User: An arginine on one of the target's helices faces both helices of a 63-residue minibinder. The target is a plasmid stabilization protein from an unclassified Aureimonas, possibly just one domain of it.

Target sequence: MTTPIFTDLAQRDLRRAAAQSLKLFGLRQSRRYVDRLTKGADALARDPRRGHIFDPEFPHHRRFLVEAHYLIYRQRPDGGILIVRILHSRMNLSSHL

Starting binder: MSEEQLREMIRFFVDIIREEAKNPAEYKALLRQFKEVMKRQFRNDGAAFREFLRLLEEEVKKQ

The predicted pose of the binder on its target:
Amino acid sequence: MTTPIFTDLAQRDLRRAAAQSLKLFGLRQSRRYVDRLTKGADALARDPRRGHIFDPEFPHHRRFLVEAHYLIYRQRPDGGILIVRILHSRMNLSSHL
Amino acid sequence: MSEEQLREMIRFFVDIIREEAKNPAEYKALLRQFKEVMKRQFRNDGAAFREFLRLLEEEVKKQ
Repeated sequence: MTTPIFTDLAQRDLRRAAAQSLKLFGLRQSRRYVDRLTKGADALARDPRRGHIFDPEFPHHRRFLVEAHYLIYRQRPDGGILIVRILHSRMNLSSHL
Repeated sequence: MSEEQLREMIRFFVDIIREEAKNPAEYKALLRQFKEVMKRQFRNDGAAFREFLRLLEEEVKKQ
């Protein structure tokens, strides 16, 4: 089983999402939200084609919606996945790649 | 969840709690909330909850 790898930027994105959820909804919801995002990444590792290509300039990057955030990812040469960014669904995704 | 995964999760949330707490009382309140959330998650696995508490204490003492 290949565990998803998160880039440094994706790790910072995850912390930002968790901190914002903590501020707005408390720690219970922040823990739940992080769990949903990480389980989403695990599901992508099992089925890398589940997300969708969203910009032809980035033909190897896919997006997968979990709650209010897209997991932006690509498949690694070894068959696993790399989570490149975790971006709010209202953002212009390509400008943050 | 492996012990390594549990340690990583604990560090992740303790770091956030430290950054977001405005004063020591809020820090303690957020830690209490974290304990309550994890008690619920481990409600059918008391050994896992005790391990969580041990690891949380270790993490809190580091900083």

How does that arginine fit into the site?

Reply: It is target Arg31, contacted by binder Met9 and Phe13 on the first helix and Val37 and Gln41 on the second. The site also includes target Arg15, Arg28 and nonpolar residues such as Ala19, Leu22 and Leu27. The structures and binding effects here, however believable, are computed rather than measured. Each design mutates the incumbent, the best binder so far.

User: How does p.Phe12His/p.Val37Leu affect the favourability of binding?

Reply: It drops sharply in the prediction. Binder Phe12 ordinarily packs against target Leu14, Arg15, Ala18 and Val34, and binder Val37 against target Leu27, Arg28 and Arg31. Histidine is more polar and leucine reaches farther, so either might fit poorly, but no reliable pose emerges to tell.

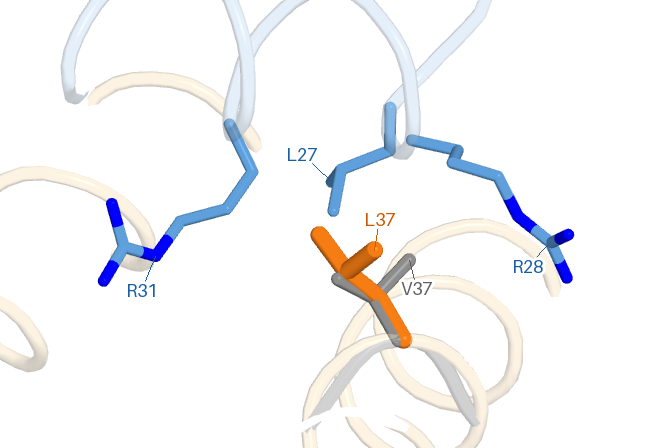
The p.Val37Leu mutation on the earlier pose beside target Leu27, Arg28 and Arg31, with the old side chain gray, the new orange and the target's residues blue. Here and below, any dashes link polar atoms that lie close in one sampled model; some don't hold up in repeat predictions, and the text doesn't count them.

User: Does the p.Phe34Trp/p.Gln41Asp variant lose affinity?

Reply: Yes, much of its predicted affinity is lost, and its placement is uncertain. In the incumbent, Phe34 rests on target Leu27 and Gln41 hydrogen-bonds to target Arg31. Tryptophan may be too bulky, or aspartate too short.

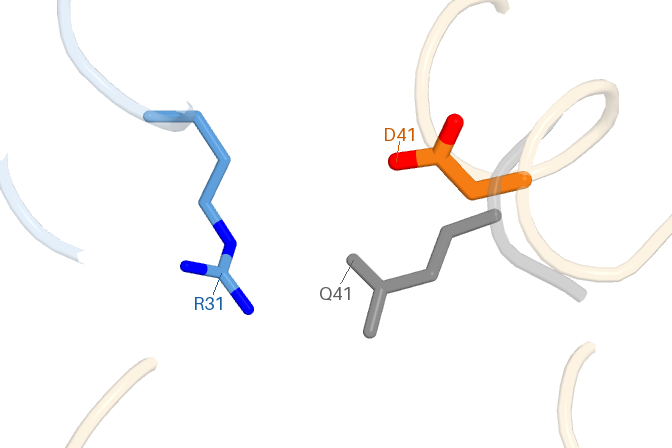
The p.Gln41Asp mutation on the earlier pose, with target Arg31.

User: Identify the impact of p.Leu30Tyr/p.Lys35Arg on binding strength.

Reply: Predicted strength increases, making this the incumbent. Binder Leu30 only grazes target Leu22 and Leu27, whereas the larger tyrosine packs against Leu22. Neither lysine nor arginine at binder position 35 keeps a steady contact, so the ring is the likelier contributor, though it is not tested alone.

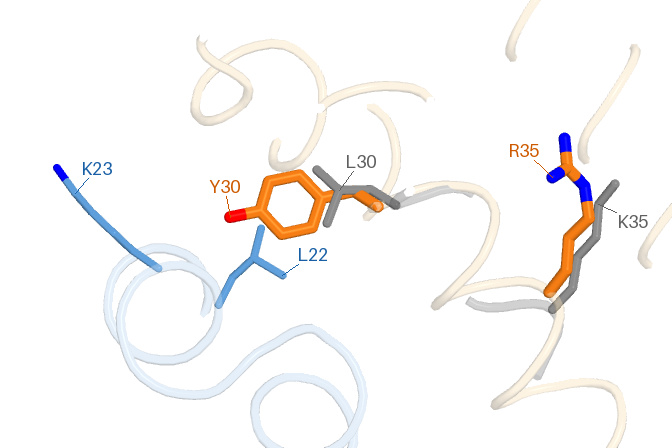
The p.Leu30Tyr/p.Lys35Arg mutations, with target Leu22 and Lys23.

User: What happens to the favourability of binding with p.Met9Leu/p.Ile16Gly?

Reply: It is predicted to fall steeply, with no dependable pose. The incumbent's Met9 lies against target Arg31 and its Ile16 against target Ala19. Leucine stays hydrophobic, but glycine removes a side chain and tends to loosen helices, making it the stronger suspect.

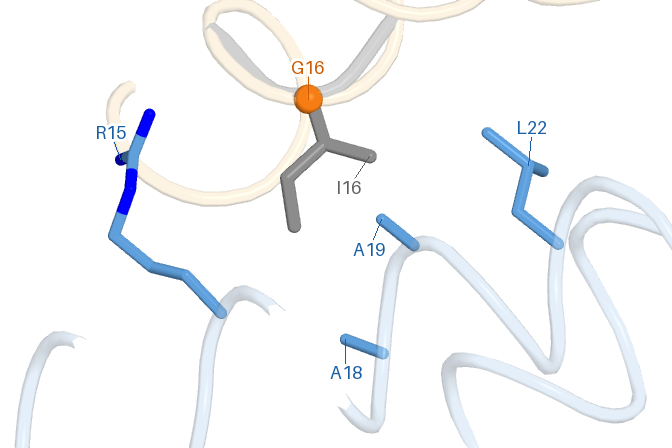
The p.Ile16Gly mutation on the earlier pose, with target Arg15, Ala18, Ala19 and Leu22.

User: Does p.Phe12Val/p.Asp15Glu cost affinity?

Reply: Yes, the predicted loss is large, and the binder cannot be placed confidently. Valine probably cannot span the patch around target Leu14 and Ala18 that Phe12 covers. Binder Asp15 forms a salt bridge with target Arg15, and glutamate keeps the charge but alters the reach.

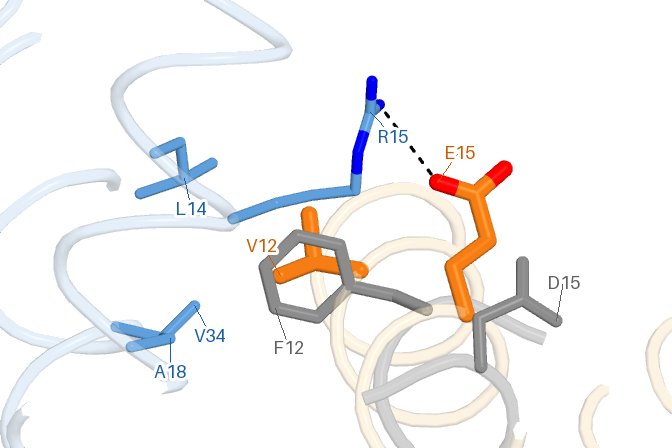
The p.Phe12Val/p.Asp15Glu mutations, with target Leu14, Arg15, Ala18 and Val34.

User: What is the impact of p.Gln33Val/p.Val37Thr on binding strength?

Reply: Modelled strength decreases greatly, leaving no trustworthy pose. Binder Gln33 packs on target Leu27 and hydrogen-bonds to its backbone, a bond that valine's side chain cannot make. Threonine matches the shape of binder Val37 but brings a hydroxyl to a spot that suits nonpolar packing. Either could matter.

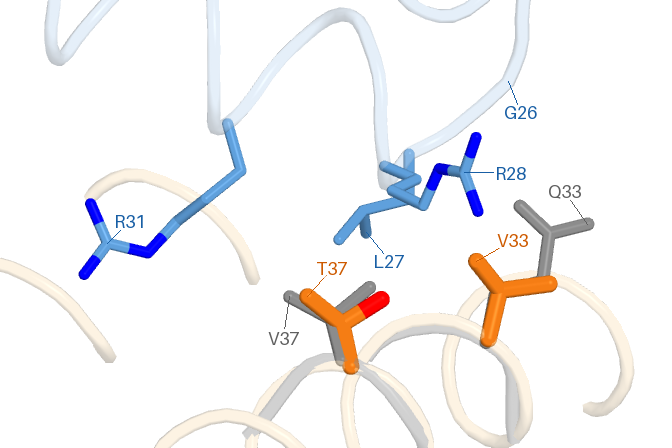
The p.Gln33Val/p.Val37Thr mutations on the earlier pose, with target Gly26, Leu27, Arg28 and Arg31.

User: How is the favourability of binding affected by p.Asp15Ala/p.Gln41His?

Reply: It goes down in the model. Alanine gives up the salt bridge to target Arg15, and histidine merely brushes target Arg31, where glutamine makes a hydrogen bond. Both arginines lose a polar partner, which plausibly explains the decline.

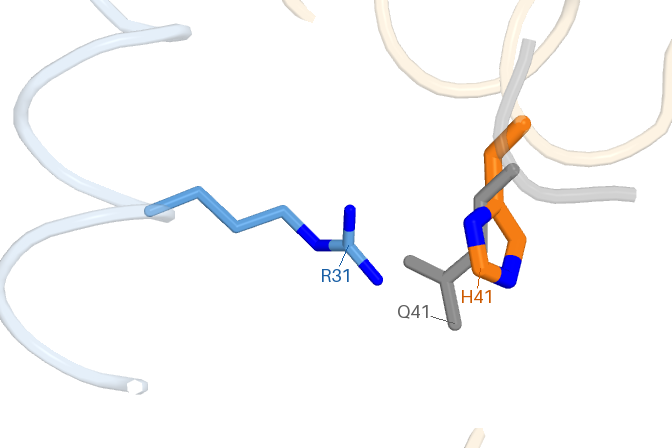
The p.Gln41His mutation, with target Arg31.

User: Does the p.Phe13Tyr/p.Gln41Glu variant lose affinity?

Reply: No, it gains predicted affinity and becomes the incumbent. Binder Phe13 packs on target Ser30, Arg31 and Val34. Tyrosine trades Val34 for Leu27 and adds hydrogen bonds to Ser30 and to the backbone of Ser30 and Arg31. Binder Glu41 packs on target Arg31 and turns the earlier hydrogen bond into a salt bridge, while binder Arg40 now leans on target Arg28. Both mutations add polar complementarity, so their shares cannot be separated.

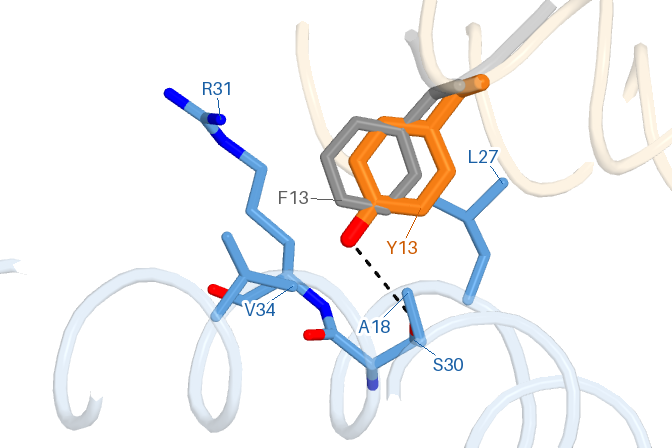
The p.Phe13Tyr mutation, with target Ala18, Leu27, Ser30, Arg31 and Val34.

User: Identify the impact of p.Ile16Ala/p.Arg40Asp on binding strength.

Reply: Computed strength decreases sharply. Binder Asp40 replaces a like-charge pairing with a salt bridge to target Arg28, which looks helpful. However, Ala16 scarcely reaches target Ala19, where isoleucine packs. Binder Asp15 also loses its bridge to target Arg15, and binder Glu41 its packing on Arg31. The smaller side chain at position 16 may leave the first helix poorly seated.

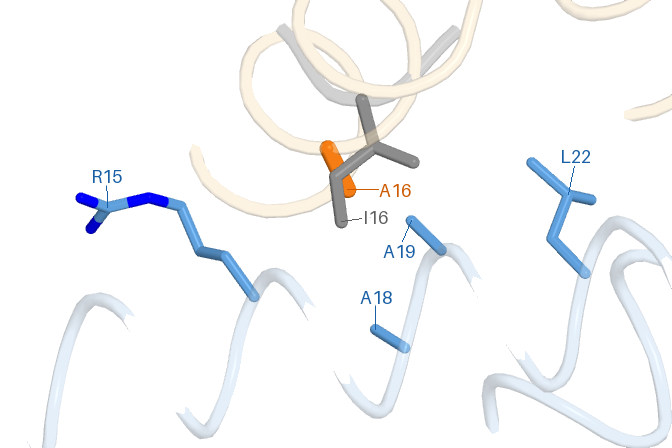
The p.Ile16Ala mutation, with target Arg15, Ala18, Ala19 and Leu22.

User: How does binding favourability respond to p.Ile17Leu/p.Glu20Ala?

Reply: It falls a long way in the prediction, and no clear pose remains. The incumbent's Ile17 only skims target Leu22 and Leu27, but its Glu20 packs on target Ala19 and Lys23 and pairs with the lysine's charge. Removing that acid is the more obvious cost, though leucine may contribute.

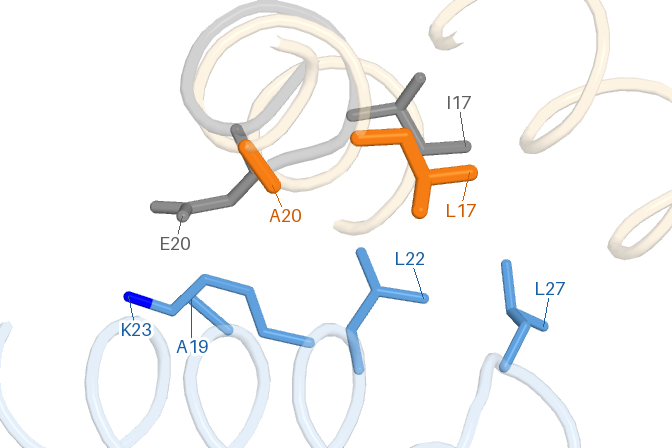
The p.Ile17Leu/p.Glu20Ala mutations on the earlier pose, with target Ala19, Leu22, Lys23 and Leu27.

User: Is affinity lost with p.Met1Tyr/p.Tyr30Met?

Reply: Yes, predicted affinity drops heavily, without a credible pose. Binder Met1 sits in a loop and hardly meets target Arg31, while binder Tyr30 packs on target Leu22. A flexible methionine may replace that ring poorly, although an effect at position 1 cannot be excluded.

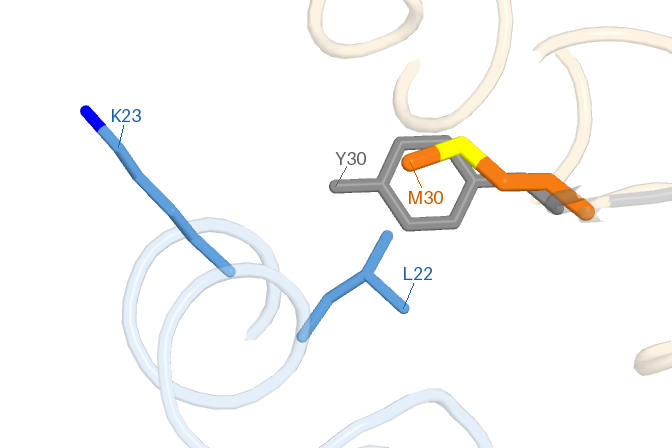
The p.Tyr30Met mutation, with target Leu22 and Lys23.

User: What does p.Glu19Asp/p.Arg40Asp do to binding strength?

Reply: Modelled strength increases, and this design takes over as incumbent. Shortening binder Glu19 loses its salt bridge to target Arg15 in this model, but Asp40 again replaces repulsion with a bridge to target Arg28. That charge reversal is the likely benefit, which suggests that Ala16 is the liability in the earlier pairing.

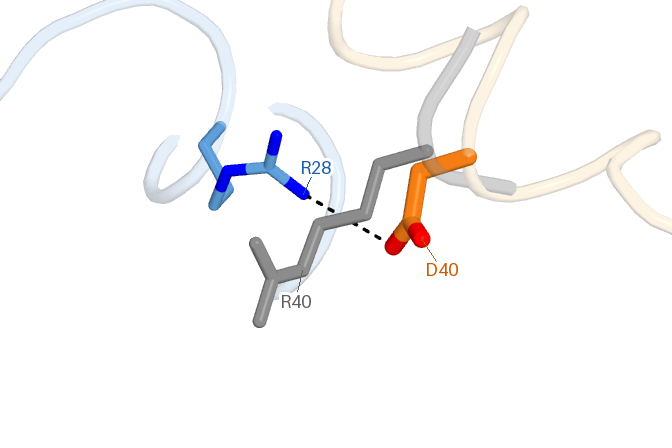
The p.Arg40Asp mutation, with target Arg28.

User: How is the favourability of binding affected by p.Ile16Gly/p.Val37Ile?

Reply: It is predicted to drop substantially. Gly16 gives up isoleucine's packing on target Arg15 and Ala19, and the pose shifts, with Ile37 meeting target Leu22 instead of Leu27, Arg28 and Arg31. Binder Tyr13 picks up target Ala18 and Leu22 but loses its bonds to the target backbone, and binder Met9 leaves Arg31. A new bridge from binder Asp19 to target Arg12 apparently cannot compensate.

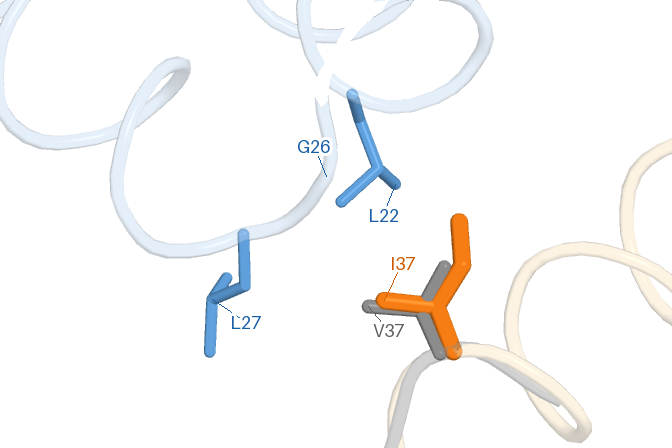
The p.Val37Ile mutation beside target Leu22, Gly26 and Leu27, with the old binder laid onto the new pose.

User: Does the p.Asp15Gln/p.Val37Glu variant lose affinity?

Reply: Yes, a great deal in the model. Neutral Gln15 drops the salt bridge to target Arg15. Glu37 still packs on target Leu27 and Arg28 and bonds to the Arg28 backbone, but leaves Arg31 and forms no salt bridge. Despite some new packing elsewhere, binder Ile16 loses target Arg15, binder Ile17 loses Leu27, and binder Gln33 loses its hydrogen bond. Nearby arginines seem insufficient reason to put an acid here.

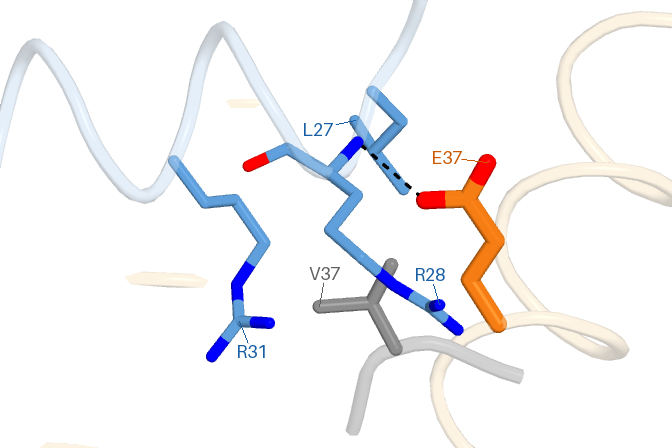
The p.Val37Glu mutation, with target Leu27, Arg28 and Arg31.

User: Identify the impact of p.Gln33Phe/p.Glu41Gly on binding strength.

Reply: Predicted strength decreases steeply, and the pose is unresolved. Phenylalanine cannot reproduce glutamine's hydrogen bond to the backbone of target Leu27, and glycine has no acid to offer target Arg31. Polar anchors at both positions are removed together, so neither alone can be blamed.

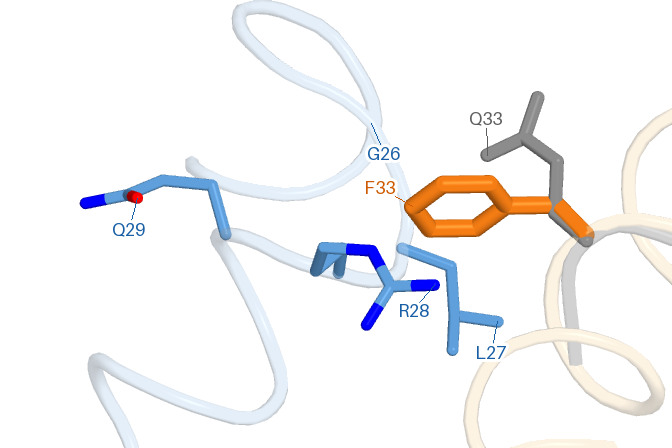
The p.Gln33Phe mutation on the earlier pose, with target Gly26, Leu27, Arg28 and Gln29.

User: How does p.Met9Leu affect the favourability of binding?

Reply: It goes up in the prediction, giving a new incumbent. Leucine packs on target Arg31 just as methionine does, and binder Ile17 loses its packing on target Leu27, so the contacts do not explain the gain. Leucine's lower flexibility might help. The result also points to glycine as the problem in p.Met9Leu/p.Ile16Gly.

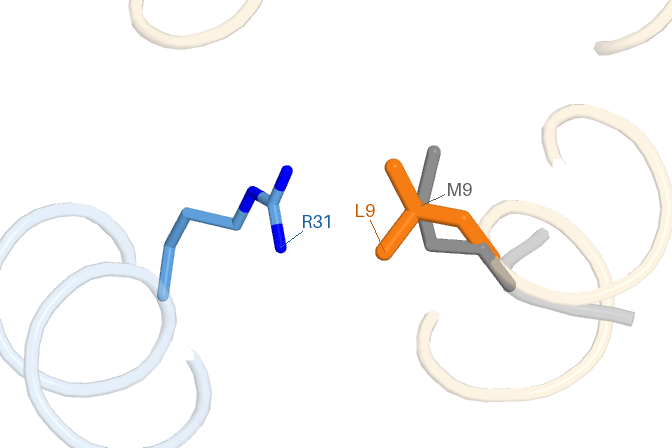
The p.Met9Leu mutation, with target Arg31.

User: Does p.Leu9Asn/p.Ile17Val cost affinity?

Reply: Yes, predicted affinity is lost. Asn9 hydrogen-bonds to target Arg31 in place of leucine's packing, and binder Val37 loses its contact with that arginine too. Val17, like isoleucine, is marginal at the interface. Arg31 may prefer nonpolar cover from this side, though the mutations are not separated.

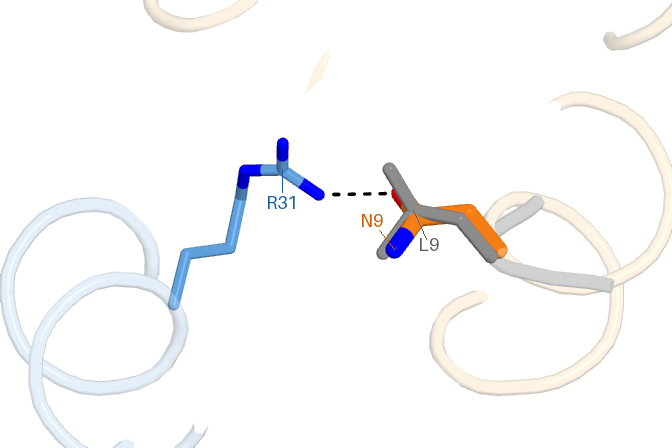
The p.Leu9Asn mutation, with target Arg31.

User: What is the impact of p.Asp15Arg/p.Ile16Gly on binding strength?

Reply: Computed strength decreases. The incumbent's Asp15 makes a backbone hydrogen bond with target Arg15, and its Ile16 packs on target Arg15 and Ala19. The variant adopts a different pose, where the binder's new arginine pairs with target Glu57 and packs on Leu97, bonding to its backbone. Gly16 barely reaches target Leu9 and Arg85. Like charges and lost packing probably disfavour the original site.

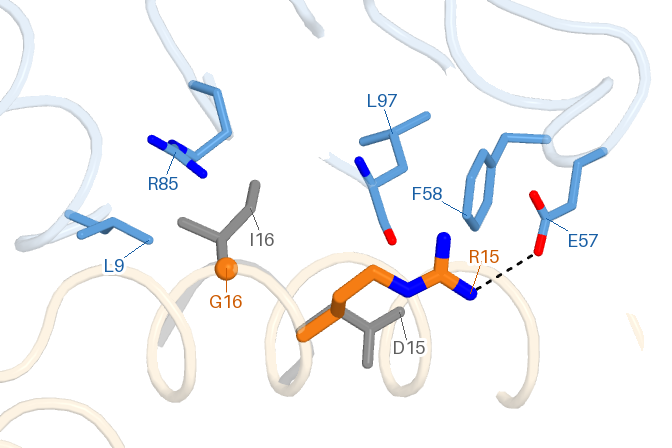
The p.Asp15Arg/p.Ile16Gly mutations beside target Leu9, Glu57, Phe58, Arg85 and Leu97, with the old binder laid onto the new pose.

User: Which design is best overall?

Reply: The incumbent carrying p.Met9Leu/p.Phe13Tyr/p.Glu19Asp/p.Leu30Tyr/p.Lys35Arg/p.Arg40Asp/p.Gln41Glu. It is predicted to bind far better than the start, with a confidently modelled interface in which binder Asp19 does form a salt bridge with target Arg15.

Final binder: MSEEQLRELIRFYVDIIRDEAKNPAEYKAYLRQFREVMKDEFRNDGAAFREFLRLLEEEVKKQ

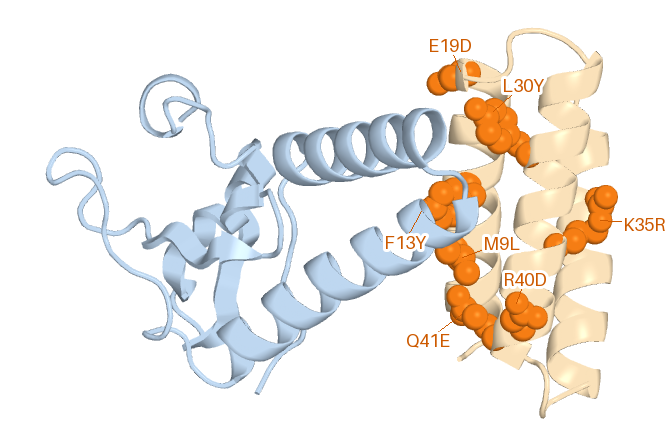
The whole final complex, with the target pale blue, the binder pale orange and side chains that differ from the start as orange spheres.

User: What does this target want from a binder?

Reply: The predictions favour close packing bordered by acids. On the binder's first helix, that means Leu9 against target Arg31, aromatic Phe12 over Leu14 and Ala18, Tyr13 bonding around Ser30, and bulky Ile16 on Ala19. On the second, it means Tyr30 against target Leu22, Phe34 and compact Val37 on Leu27, and Gln33 bonding to the Leu27 backbone.

The favoured acids are binder Asp15 and Asp19 near target Arg15, Glu20 at Lys23, Asp40 at Arg28 and Glu41 at Arg31. Since most mutations come in pairs, individual preferences remain inferences. On that footing, the predictions argue against shrinking binder positions 12 or 16, enlarging Val37 or making it polar, removing the polar anchors at 20, 33 or 41, and placing positive charge opposite the target's arginines.